# Minibinder substitutions against a TfuA-like core domain-containing protein

The target was a TfuA-like core domain-containing protein from Methanobacteriales.

Target sequence: MHSRKIIIFTGPSLSHSDASDILRADYRPPVRRGDVHEALSDKPDIIGIIDGVFHQSPAVGHREIIEALRMGVTVVGGASMGALRASELYDLGMVGVGRIFRAYLNGDLESDDDVAVAFNPETLEALSDSLVSIHFNFERALESGIIGEDDFRELMKIAKNLFYPLRNYQRILHDAEIPENRKASLMSFLESEGRDIKREDAIEVIKYIKGLLSSDDQDHGCETHGS

Starting binder sequence: QTEEELFYEFTGIFAEYAQHLRAHGIEPEPDEATDTIFENLGGIAGSEETAERLKKRLKEYVAEKGVQEVIRLFLASLQ

Co-folded model of the target and the binder:
């Protein structure tokens, strides 16, 4: 049995436990500057980048990802820091996966604030809601008729103005000047219909990587060298 | 993650929050800002006991240094 060495950086977007139910890999905490470079000493075949550290420490560098690509490592990104880096490096061969990657690539998202969350460093669980999921869910509430255009604009203004670690639906609704019955309807919608698109995209990254292994097993895939 | 490492993480969060408030025209009140941080992010500490110690320590640190010096020290640490 030939094994591929797979290293995947994730935390608040998708837990190591949930990710490992889909694909066995070396799961590591959110990526920091230098972590990709260090991971190369383990001679991985595939590196997955989902979550990364924002703001409080230096973020993963473009150079260390480019180094991995030039060594022939398949680098796949999505959901969070990985989506942003993939949008910046896809021309150099980094693979991007998911809705958030496509949004960065086409210019609908530009800032790392859009995907930033606070997380518990011991459990890796998210402690805040991401702006990208908030935007997506408020759009769905608008489309469903639960809120109107004026409500949507106010809610998004509040969400964007919140310091990212303090961003959550309860705080946004508390600060909004909309009728309490409409707030209650919106909260009920979020509880029953809300989607976590960072988690959805993280699962797509894991499934994409898993698919590479199946393709390899079947025909030993002819790979084009990308830089 | 040591309690000292957690403390420095919370000083960074305070500095960023203070800068955020100022960018929006709000002068940070240090104790209120610290309370807000721990009400929302205290889970980073791993236990309520550790969170309470870190909150008290952060309030004392900001009272001693002042908001501007805390921001300056944080920005210097990123170099």
């Amino acid at each position: 049995m030939h094994s591929r060495k797979i290293i995947i950086f994730t935390g608040p977007s998708l837990s190591h436990s949930d990710a490992s139910d889909i694909l066995r890999a070396d799961y590591r905490p959110p990526v920091r500057r230098g972590d990709v470079h260090e991971a190369l000493s383990d001679k991985p075949d595939i590196i997955g980048i989902i979550d990364g550290v924002f703001h409080q420490s230096p973020a993963v560098g473009h150079r260390e990802i480019i180094e991995a690509l030039r060594m022939g490592v398949t680098v796949v990104g999505g959901a969070s820091m990985g989506a942003l880096r993939a949008s910046e490096l896809y021309d150099l061969g980094m693979v991007g996966v998911g809705r958030i990657f496509r949004a960065y690539l086409n210019g609908d998202l530009e800032s790392d604030d859009d995907v930033a969350v606070a997380f518990n460093p011991e459990t890796l669980e998210a402690l805040s809601d991401s702006l990208v999921s908030i935007h997506f869910n408020f759009e769905r509430a608008l489309e469903s008729g639960i809120i109107g255009e004026d409500d949507f604009r106010e809610l998004m203004k509040i969400a964007k103005n919140l310091f990212y670690p303090l961003r959550n639906y309860q705080r946004i609704l508390h600060d909004a000047e909309i009728p309490e019955n409409r707030k209650a309807s919106l909260m009920s919608f979020l509880e029953s219909e809300g989607r976590d698109i960072k988690r959805e995209d993280a699962i797509e990254v894991i499934k994409y990587i898993k698919g590479l292994l199946s393709s390899d097993d079947q025909d030993h895939g002819c790979e084009t060298h990308g830089s | 993650q040591t309690e000292e490492e957690l403390f420095y993480e919370f000083t960074g969060i305070f500095a960023e929050y203070a800068q955020h408030l100022r960018a929006h025209g709000i002068e940070p009140e240090p104790d209120e800002a610290t309370d807000t941080i721990f009400e929302n992010l205290g889970g980073i500490a791993g236990s309520e006991e550790t969170a309470e110690r870190l909150k008290k320590r952060l309030k004392e640190y900001v009272a001693e240094k002042g908001v501007q010096e805390v921001i300056r020290l944080f920005l210097a640490s990123l170099q």

All structures and outcomes described here were computed, and none was measured in an experiment.

## Tyr17 to Phe

The first design changed Tyr17 to Phe in helix 1 of the binder, where the tyrosine lay against the target's Phe163 and Leu166. It was predicted to bind worse than its parent, the best design so far, which here was the starting sequence. No reliable complex was obtained. Because Phe keeps the ring and lacks only the hydroxyl, that group probably mattered, although the contacts showed no hydrogen bond to the target that would explain why.

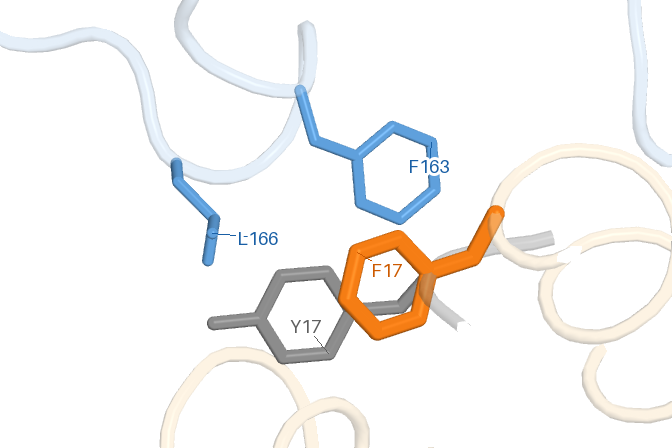
Tyr17 to Phe beside target Phe163 and Leu166, with the old side chain in gray, the new one in orange and target residues in blue. Each close-up shows one of several predicted models, with close polar atoms joined by dashes; some don't hold up in repeat predictions, and the text doesn't count them.

## His24 to Tyr and Leu41 to Glu

This design combined His24 to Tyr in helix 1 with Leu41 to Glu in helix 2. His24 had hydrogen-bonded to target Asn161, and Leu41 had rested on target Pro165 and Leu166. Predicted binding was worse, and the pair was dropped. The binder's placement was uncertain. A carboxylate would plausibly be unwelcome on that nonpolar patch, but the larger ring at position 24 could also have been responsible.

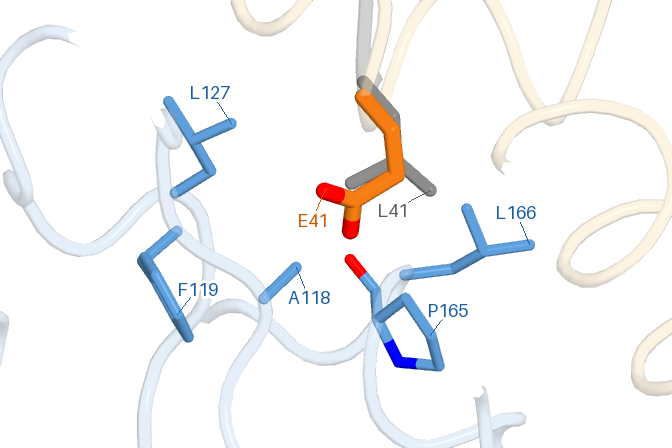
Leu41 to Glu, overlaid on the parent's pose, with target Ala118, Phe119, Leu127, Pro165 and Leu166.

## Glu16 to Asp

Glu16 to Asp shortened a helix 1 side chain that lay against target His55 and Phe163. The design was predicted to bind worse and was set aside. Its contacts could not be read with confidence. A negative charge was evidently not enough here, and holding the carboxylate closer to the backbone may have placed it poorly.

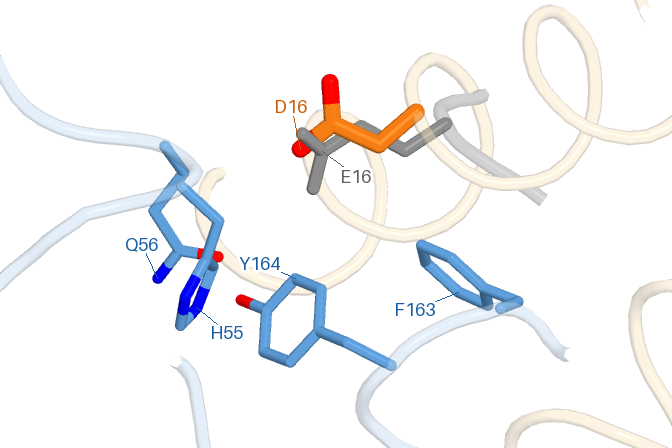
Glu16 to Asp with target His55, Gln56, Phe163 and Tyr164.

## Leu41 to Gly

Leu41 to Gly removed the binder side chain that met target Pro165 and Leu166. The prediction was for far worse binding, so the parent stood. No dependable pose emerged. Glycine would leave the nonpolar patch uncovered and also tends to destabilize helices, and either effect could account for the loss.

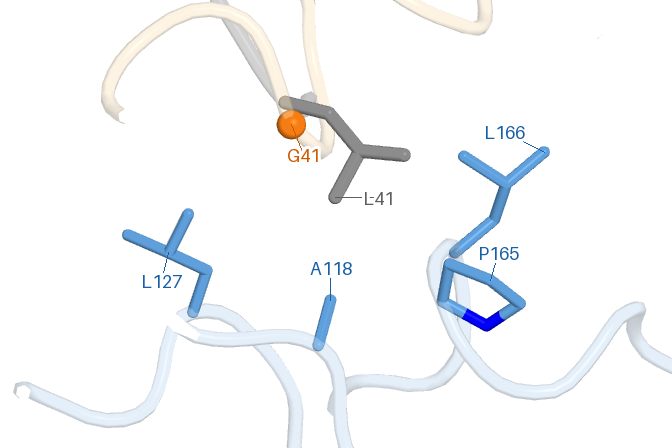
Leu41 to Gly, superimposed on the parent's pose, with target Ala118, Leu127, Pro165 and Leu166.

## Glu16 to His and Tyr17 to Leu

Two neighbors in helix 1 changed together, Glu16 to His and Tyr17 to Leu. Both had touched target Phe163, with Glu16 also reaching target His55 and Tyr17 reaching target Leu166. This design was predicted to bind far worse and was discarded. It could not be placed reliably on the target. Losing the tyrosine was a plausible cause, given the result with Phe, but the two substitutions were not separated.

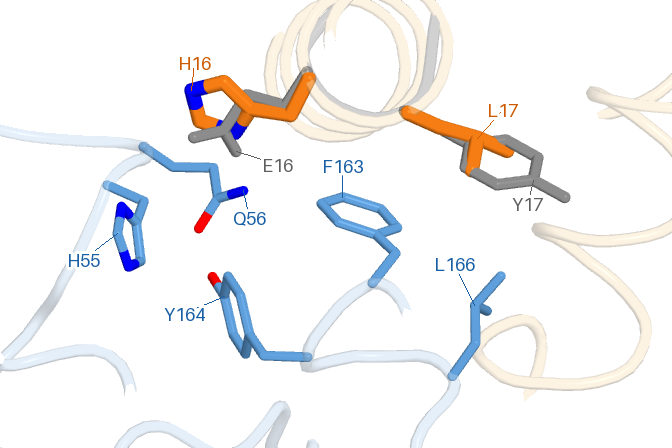
Glu16 to His and Tyr17 to Leu, overlaid on the parent's pose, with target His55, Gln56, Phe163, Tyr164 and Leu166.

## Glu16 to Arg

Glu16 to Arg reversed the binder's charge next to target His55 and Phe163. Binding was computed to be worse, and Glu16 stayed. The modelled complex was too uncertain to show where the arginine went. Its bulk or its positive charge may have suited the site poorly.

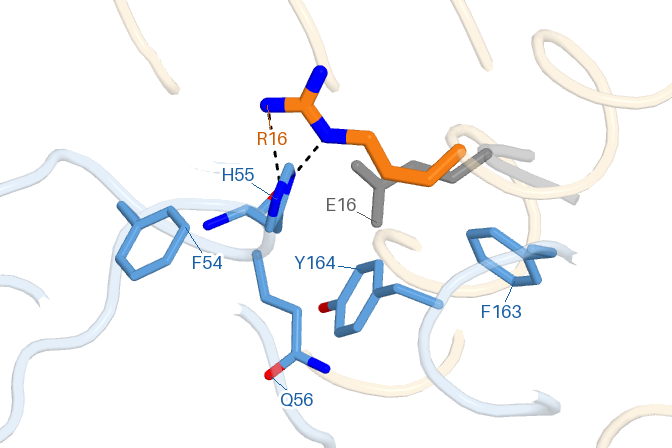
Glu16 to Arg with target Phe54, His55, Gln56, Phe163 and Tyr164.

## Ile13 to Met and Tyr17 to Ala

Ile13 to Met and Tyr17 to Ala altered successive turns of helix 1. Both original side chains had leaned on target Phe163, and the tyrosine also on target Leu166. The pair was predicted to bind far worse and was not kept. There was no trustworthy pose to inspect. Alanine could hardly replace the surface of an aromatic ring, though exchanging branched isoleucine for flexible methionine may have added to the cost.

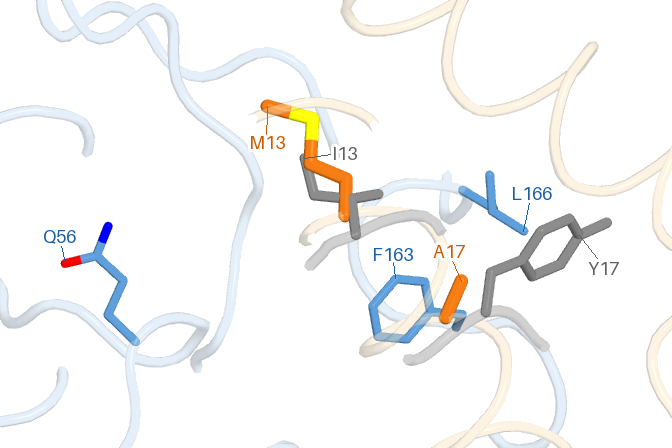
Ile13 to Met and Tyr17 to Ala with target Gln56, Phe163 and Leu166.

## Gly43 to Ser

Gly43 to Ser added a small polar side chain in helix 2, where the glycine backbone had hydrogen-bonded to target Asn120. The design was predicted to bind better and became the parent.

Ser43 only grazed target Asn120 and Leu127, and the backbone hydrogen bond was no longer evident. Elsewhere, binder Gln1 lost its packing against target Pro121, as did binder Leu41 against target Leu166. The contacts therefore did not explain the gain. One possibility is that serine, with less backbone freedom than glycine, steadied the helix.

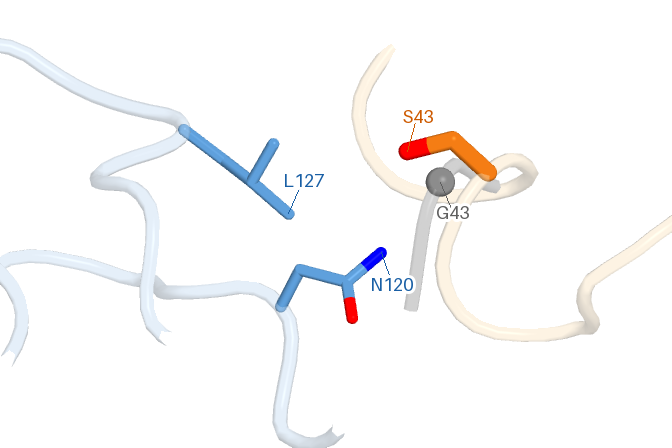
Gly43 to Ser with target Asn120 and Leu127.

## Asn40 to Tyr

On the parent carrying Ser43, Asn40 to Tyr enlarged a helix 2 residue that sat against target Leu166. Modelled binding was far worse, and the asparagine was retained. The binder had no well-defined position on the target. The ring may have been too large for the space, even with a hydrophobic neighbor available.

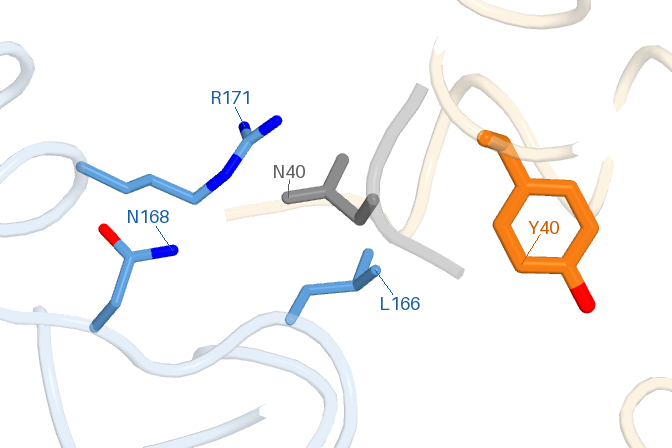
Asn40 to Tyr, laid over the parent's pose, with target Leu166, Asn168 and Arg171.

## His20 to Leu

His20 to Leu replaced a helix 1 residue that hydrogen-bonded to the target backbone at Asn161 and Phe163 and nestled against target Leu162 and Phe163. The design was predicted to bind far worse, leaving the parent unchanged. No reliable complex was found. A leucine side chain cannot form hydrogen bonds, so it probably left those backbone groups without a partner.

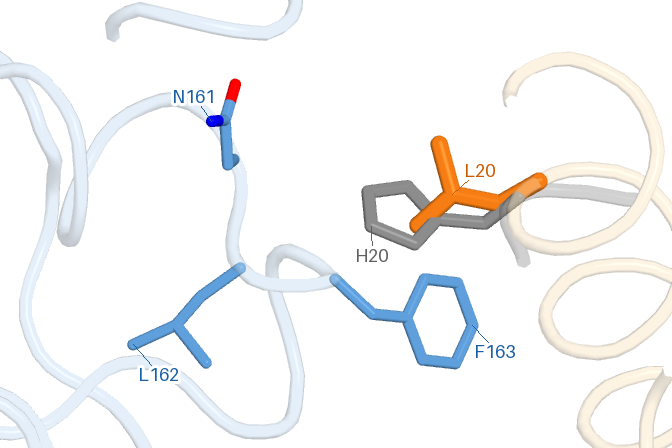
His20 to Leu, overlaid on the parent's pose, with target Asn161, Leu162 and Phe163.

## His20 to Ile

His20 to Ile put a beta-branched side chain in place of the same histidine, which had engaged the target from Asn161 through Phe163. Again the predicted binding was far worse, and His20 remained. This pose was also uncertain. Two differently shaped aliphatic residues had fared alike, suggesting that the site depended on the polar nitrogens or flat shape of the imidazole.

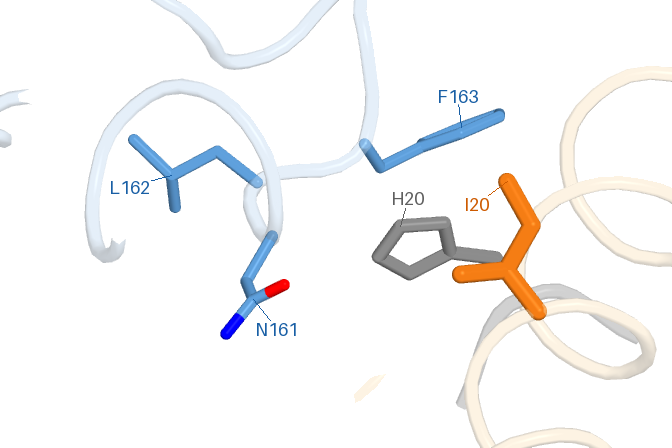
His20 to Ile, superimposed on the parent's pose, with target Asn161, Leu162 and Phe163.

## Glu9 to Ile

Glu9 to Ile exchanged a charged residue for a nonpolar one in helix 1, where the glutamate had only brushed target Gln56. This design was predicted to bind far better, and Ile9 was carried forward with Ser43.

The isoleucine made light contact with target Gln56 and Pro121, and binder Gln1 regained its packing on that proline. These changes were modest for so large an effect. A nonpolar side chain may have suited the edge of the proline ring better than a carboxylate, which is costly to shield from water.

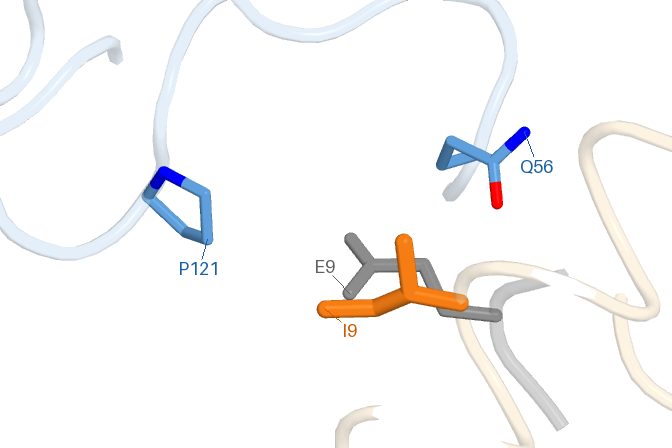
Glu9 to Ile with target Gln56 and Pro121.

## Gly12 to Lys and Glu16 to Lys

Gly12 to Lys and Glu16 to Lys placed two positive charges on helix 1. In the parent, Gly12 was just within reach of target Gln56, while Glu16 hydrogen-bonded to target His55 and Gln56 and lay against His55 and Phe163. Far worse binding was predicted, and neither substitution was kept.

Lys12 scarcely met Gln56. Lys16 kept the Phe163 contact and bonded to the backbone of His55, but made no hydrogen bond to Gln56. Elsewhere in the binder, Leu41 recovered its contact with target Leu166, the Ser43 backbone bonded to target Asn120, and Gln1 came away from target Pro121. Disruption around Gln56 was a likely cause, though neither lysine could be singled out.

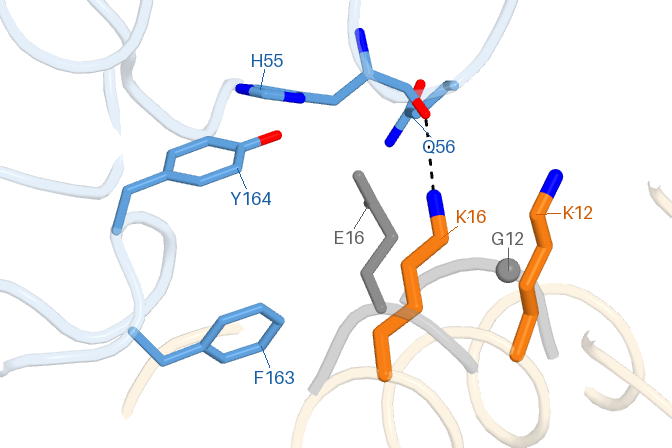
Gly12 to Lys and Glu16 to Lys with target His55, Gln56, Phe163 and Tyr164.

## Ile9 to Asn

Ile9 to Asn put a neutral amide where the binder's isoleucine had lightly touched target Gln56 and Pro121. The design was predicted to bind far worse, so Ile9 stayed. Asn9 kept a marginal contact with Gln56 and none with Pro121. Since both Glu and Asn fell well short of Ile, the position probably benefited from nonpolar surface and not merely from the absence of charge.

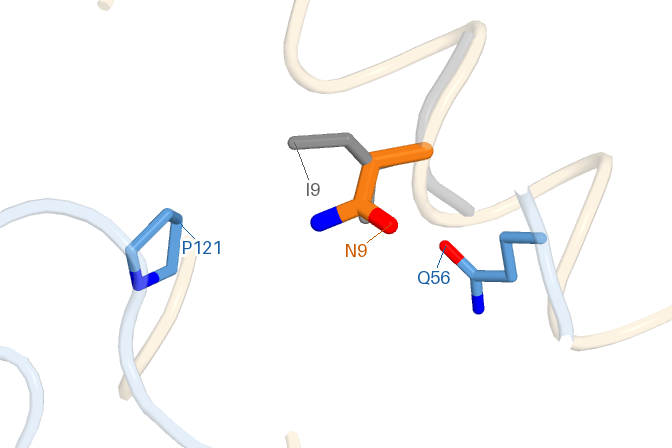
Ile9 to Asn with target Gln56 and Pro121.

## Gly12 to His

Gly12 to His added a ring to helix 1 where the glycine had made only glancing contact with target Gln56. Computed binding was far worse, and the parent was retained. His12 settled against Gln56, but binder Glu16 lost its hydrogen bond to that residue. The same bond had disappeared in the double lysine design, suggesting that bulk at position 12 interfered with a more useful neighboring interaction.

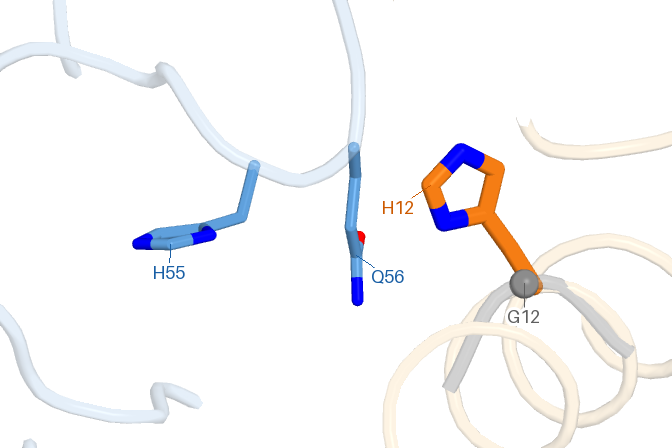
Gly12 to His with target His55 and Gln56.

## Gln1 to Met and Leu6 to Lys

Gln1 to Met changed the binder's N-terminal loop residue, which rested on target Pro121 and Glu122. Leu6 to Lys changed a helix 1 residue with no consistent target contact. Together they were predicted to bind better, and this design became the parent.

Met1 kept both packing contacts and made a backbone hydrogen bond to Glu122, while Lys6 formed a salt bridge with the same glutamate. The backbone of binder Ser43 also bonded to target Asn120. Charge pairing and a less polar neighbor for the proline may both have helped secure this target loop, but neither substitution was tested alone.

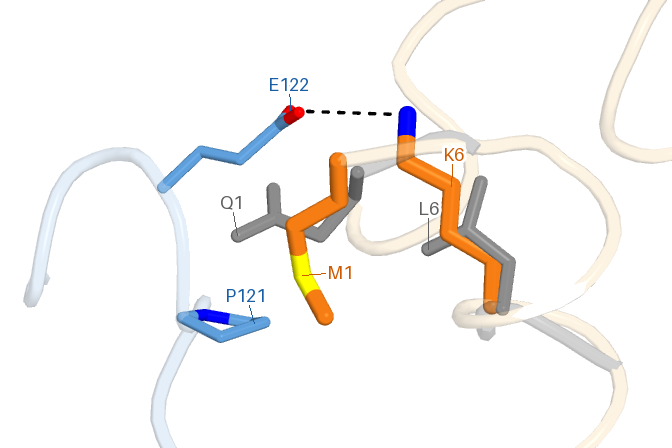
Gln1 to Met and Leu6 to Lys with target Pro121 and Glu122.

## Leu78 to Met

Leu78 to Met introduced a longer, unbranched side chain in helix 4, where the leucine touched target Ser57. Predicted binding was essentially unchanged, and Leu78 was kept. Met78 spread across target Gln56, Ser57 and Pro58. The wider contact may have been offset by the cost of ordering a more flexible side chain.

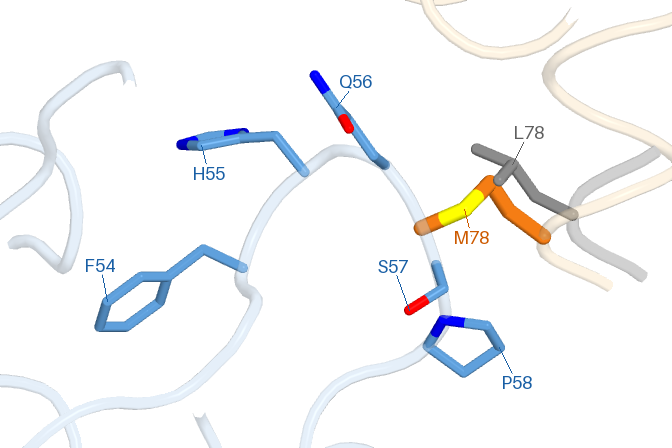
Leu78 to Met with target Phe54, His55, Gln56, Ser57 and Pro58.

## Glu16 to Ser and Leu41 to Ile

This design paired Glu16 to Ser with Leu41 to Ile. In the parent, Glu16 lay against target His55 and Phe163 and hydrogen-bonded to target Gln56, while Leu41 met target Leu127 and Pro165. The design was predicted to bind about as well as the parent and did not replace it.

Ser16 gave up the His55 packing but preserved the Gln56 bond and the Phe163 contact. Ile41 kept both of the leucine's partners, and the backbone of binder Ile13 gained a hydrogen bond to Gln56. Position 16 thus seemed not to require a long or acidic side chain, although opposing effects of the two substitutions could not be excluded.

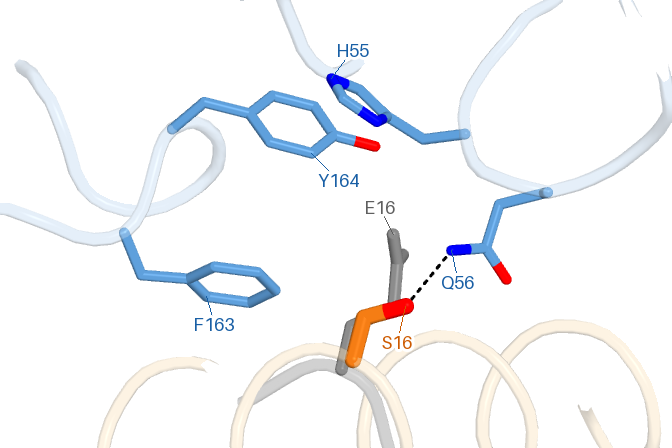
Glu16 to Ser with target His55, Gln56, Phe163 and Tyr164.

## The final design and what the predictions favored

The best design carried Gln1 to Met, Leu6 to Lys, Glu9 to Ile and Gly43 to Ser, and was predicted to bind far better than the start, with a confidently modelled interface.

Final binder sequence: MTEEEKFYIFTGIFAEYAQHLRAHGIEPEPDEATDTIFENLGSIAGSEETAERLKKRLKEYVAEKGVQEVIRLFLASLQ

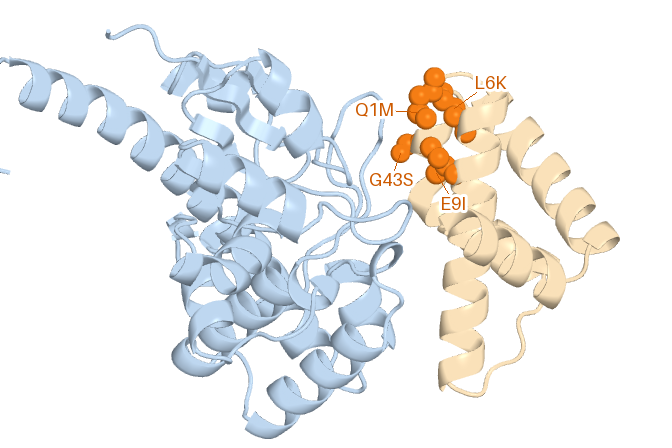
The whole final complex, with the target in pale blue, the binder in pale orange and side chains that differ from the start as orange spheres.

The predictions favored a binder whose helix 1 gripped the target from Asn161 to Leu166, with histidine at position 20 bonding to the backbone, tyrosine at 17 covering Phe163 and Leu166, and Ile13 alongside. Position 16 did best with a side chain that could bond to target Gln56 while touching Phe163, either Glu or, together with Ile41, Ser. Along the target loop from Asn120 to Leu127, the preferred binder residues were a nonpolar Ile at 9, Ser at 43, and Met1 with Lys6 at target Glu122. Leu or Ile at 41 and the unvaried Ile44 supplied aliphatic packing, and position 78 accepted Leu or Met.

The predictions argued against aliphatic replacements for His20, loss of Tyr17 or even its hydroxyl, Asp or Arg at 16, and polar residues at 9. They also disfavored bulky side chains at 12 and 40, and glycine or possibly an acidic residue at 41.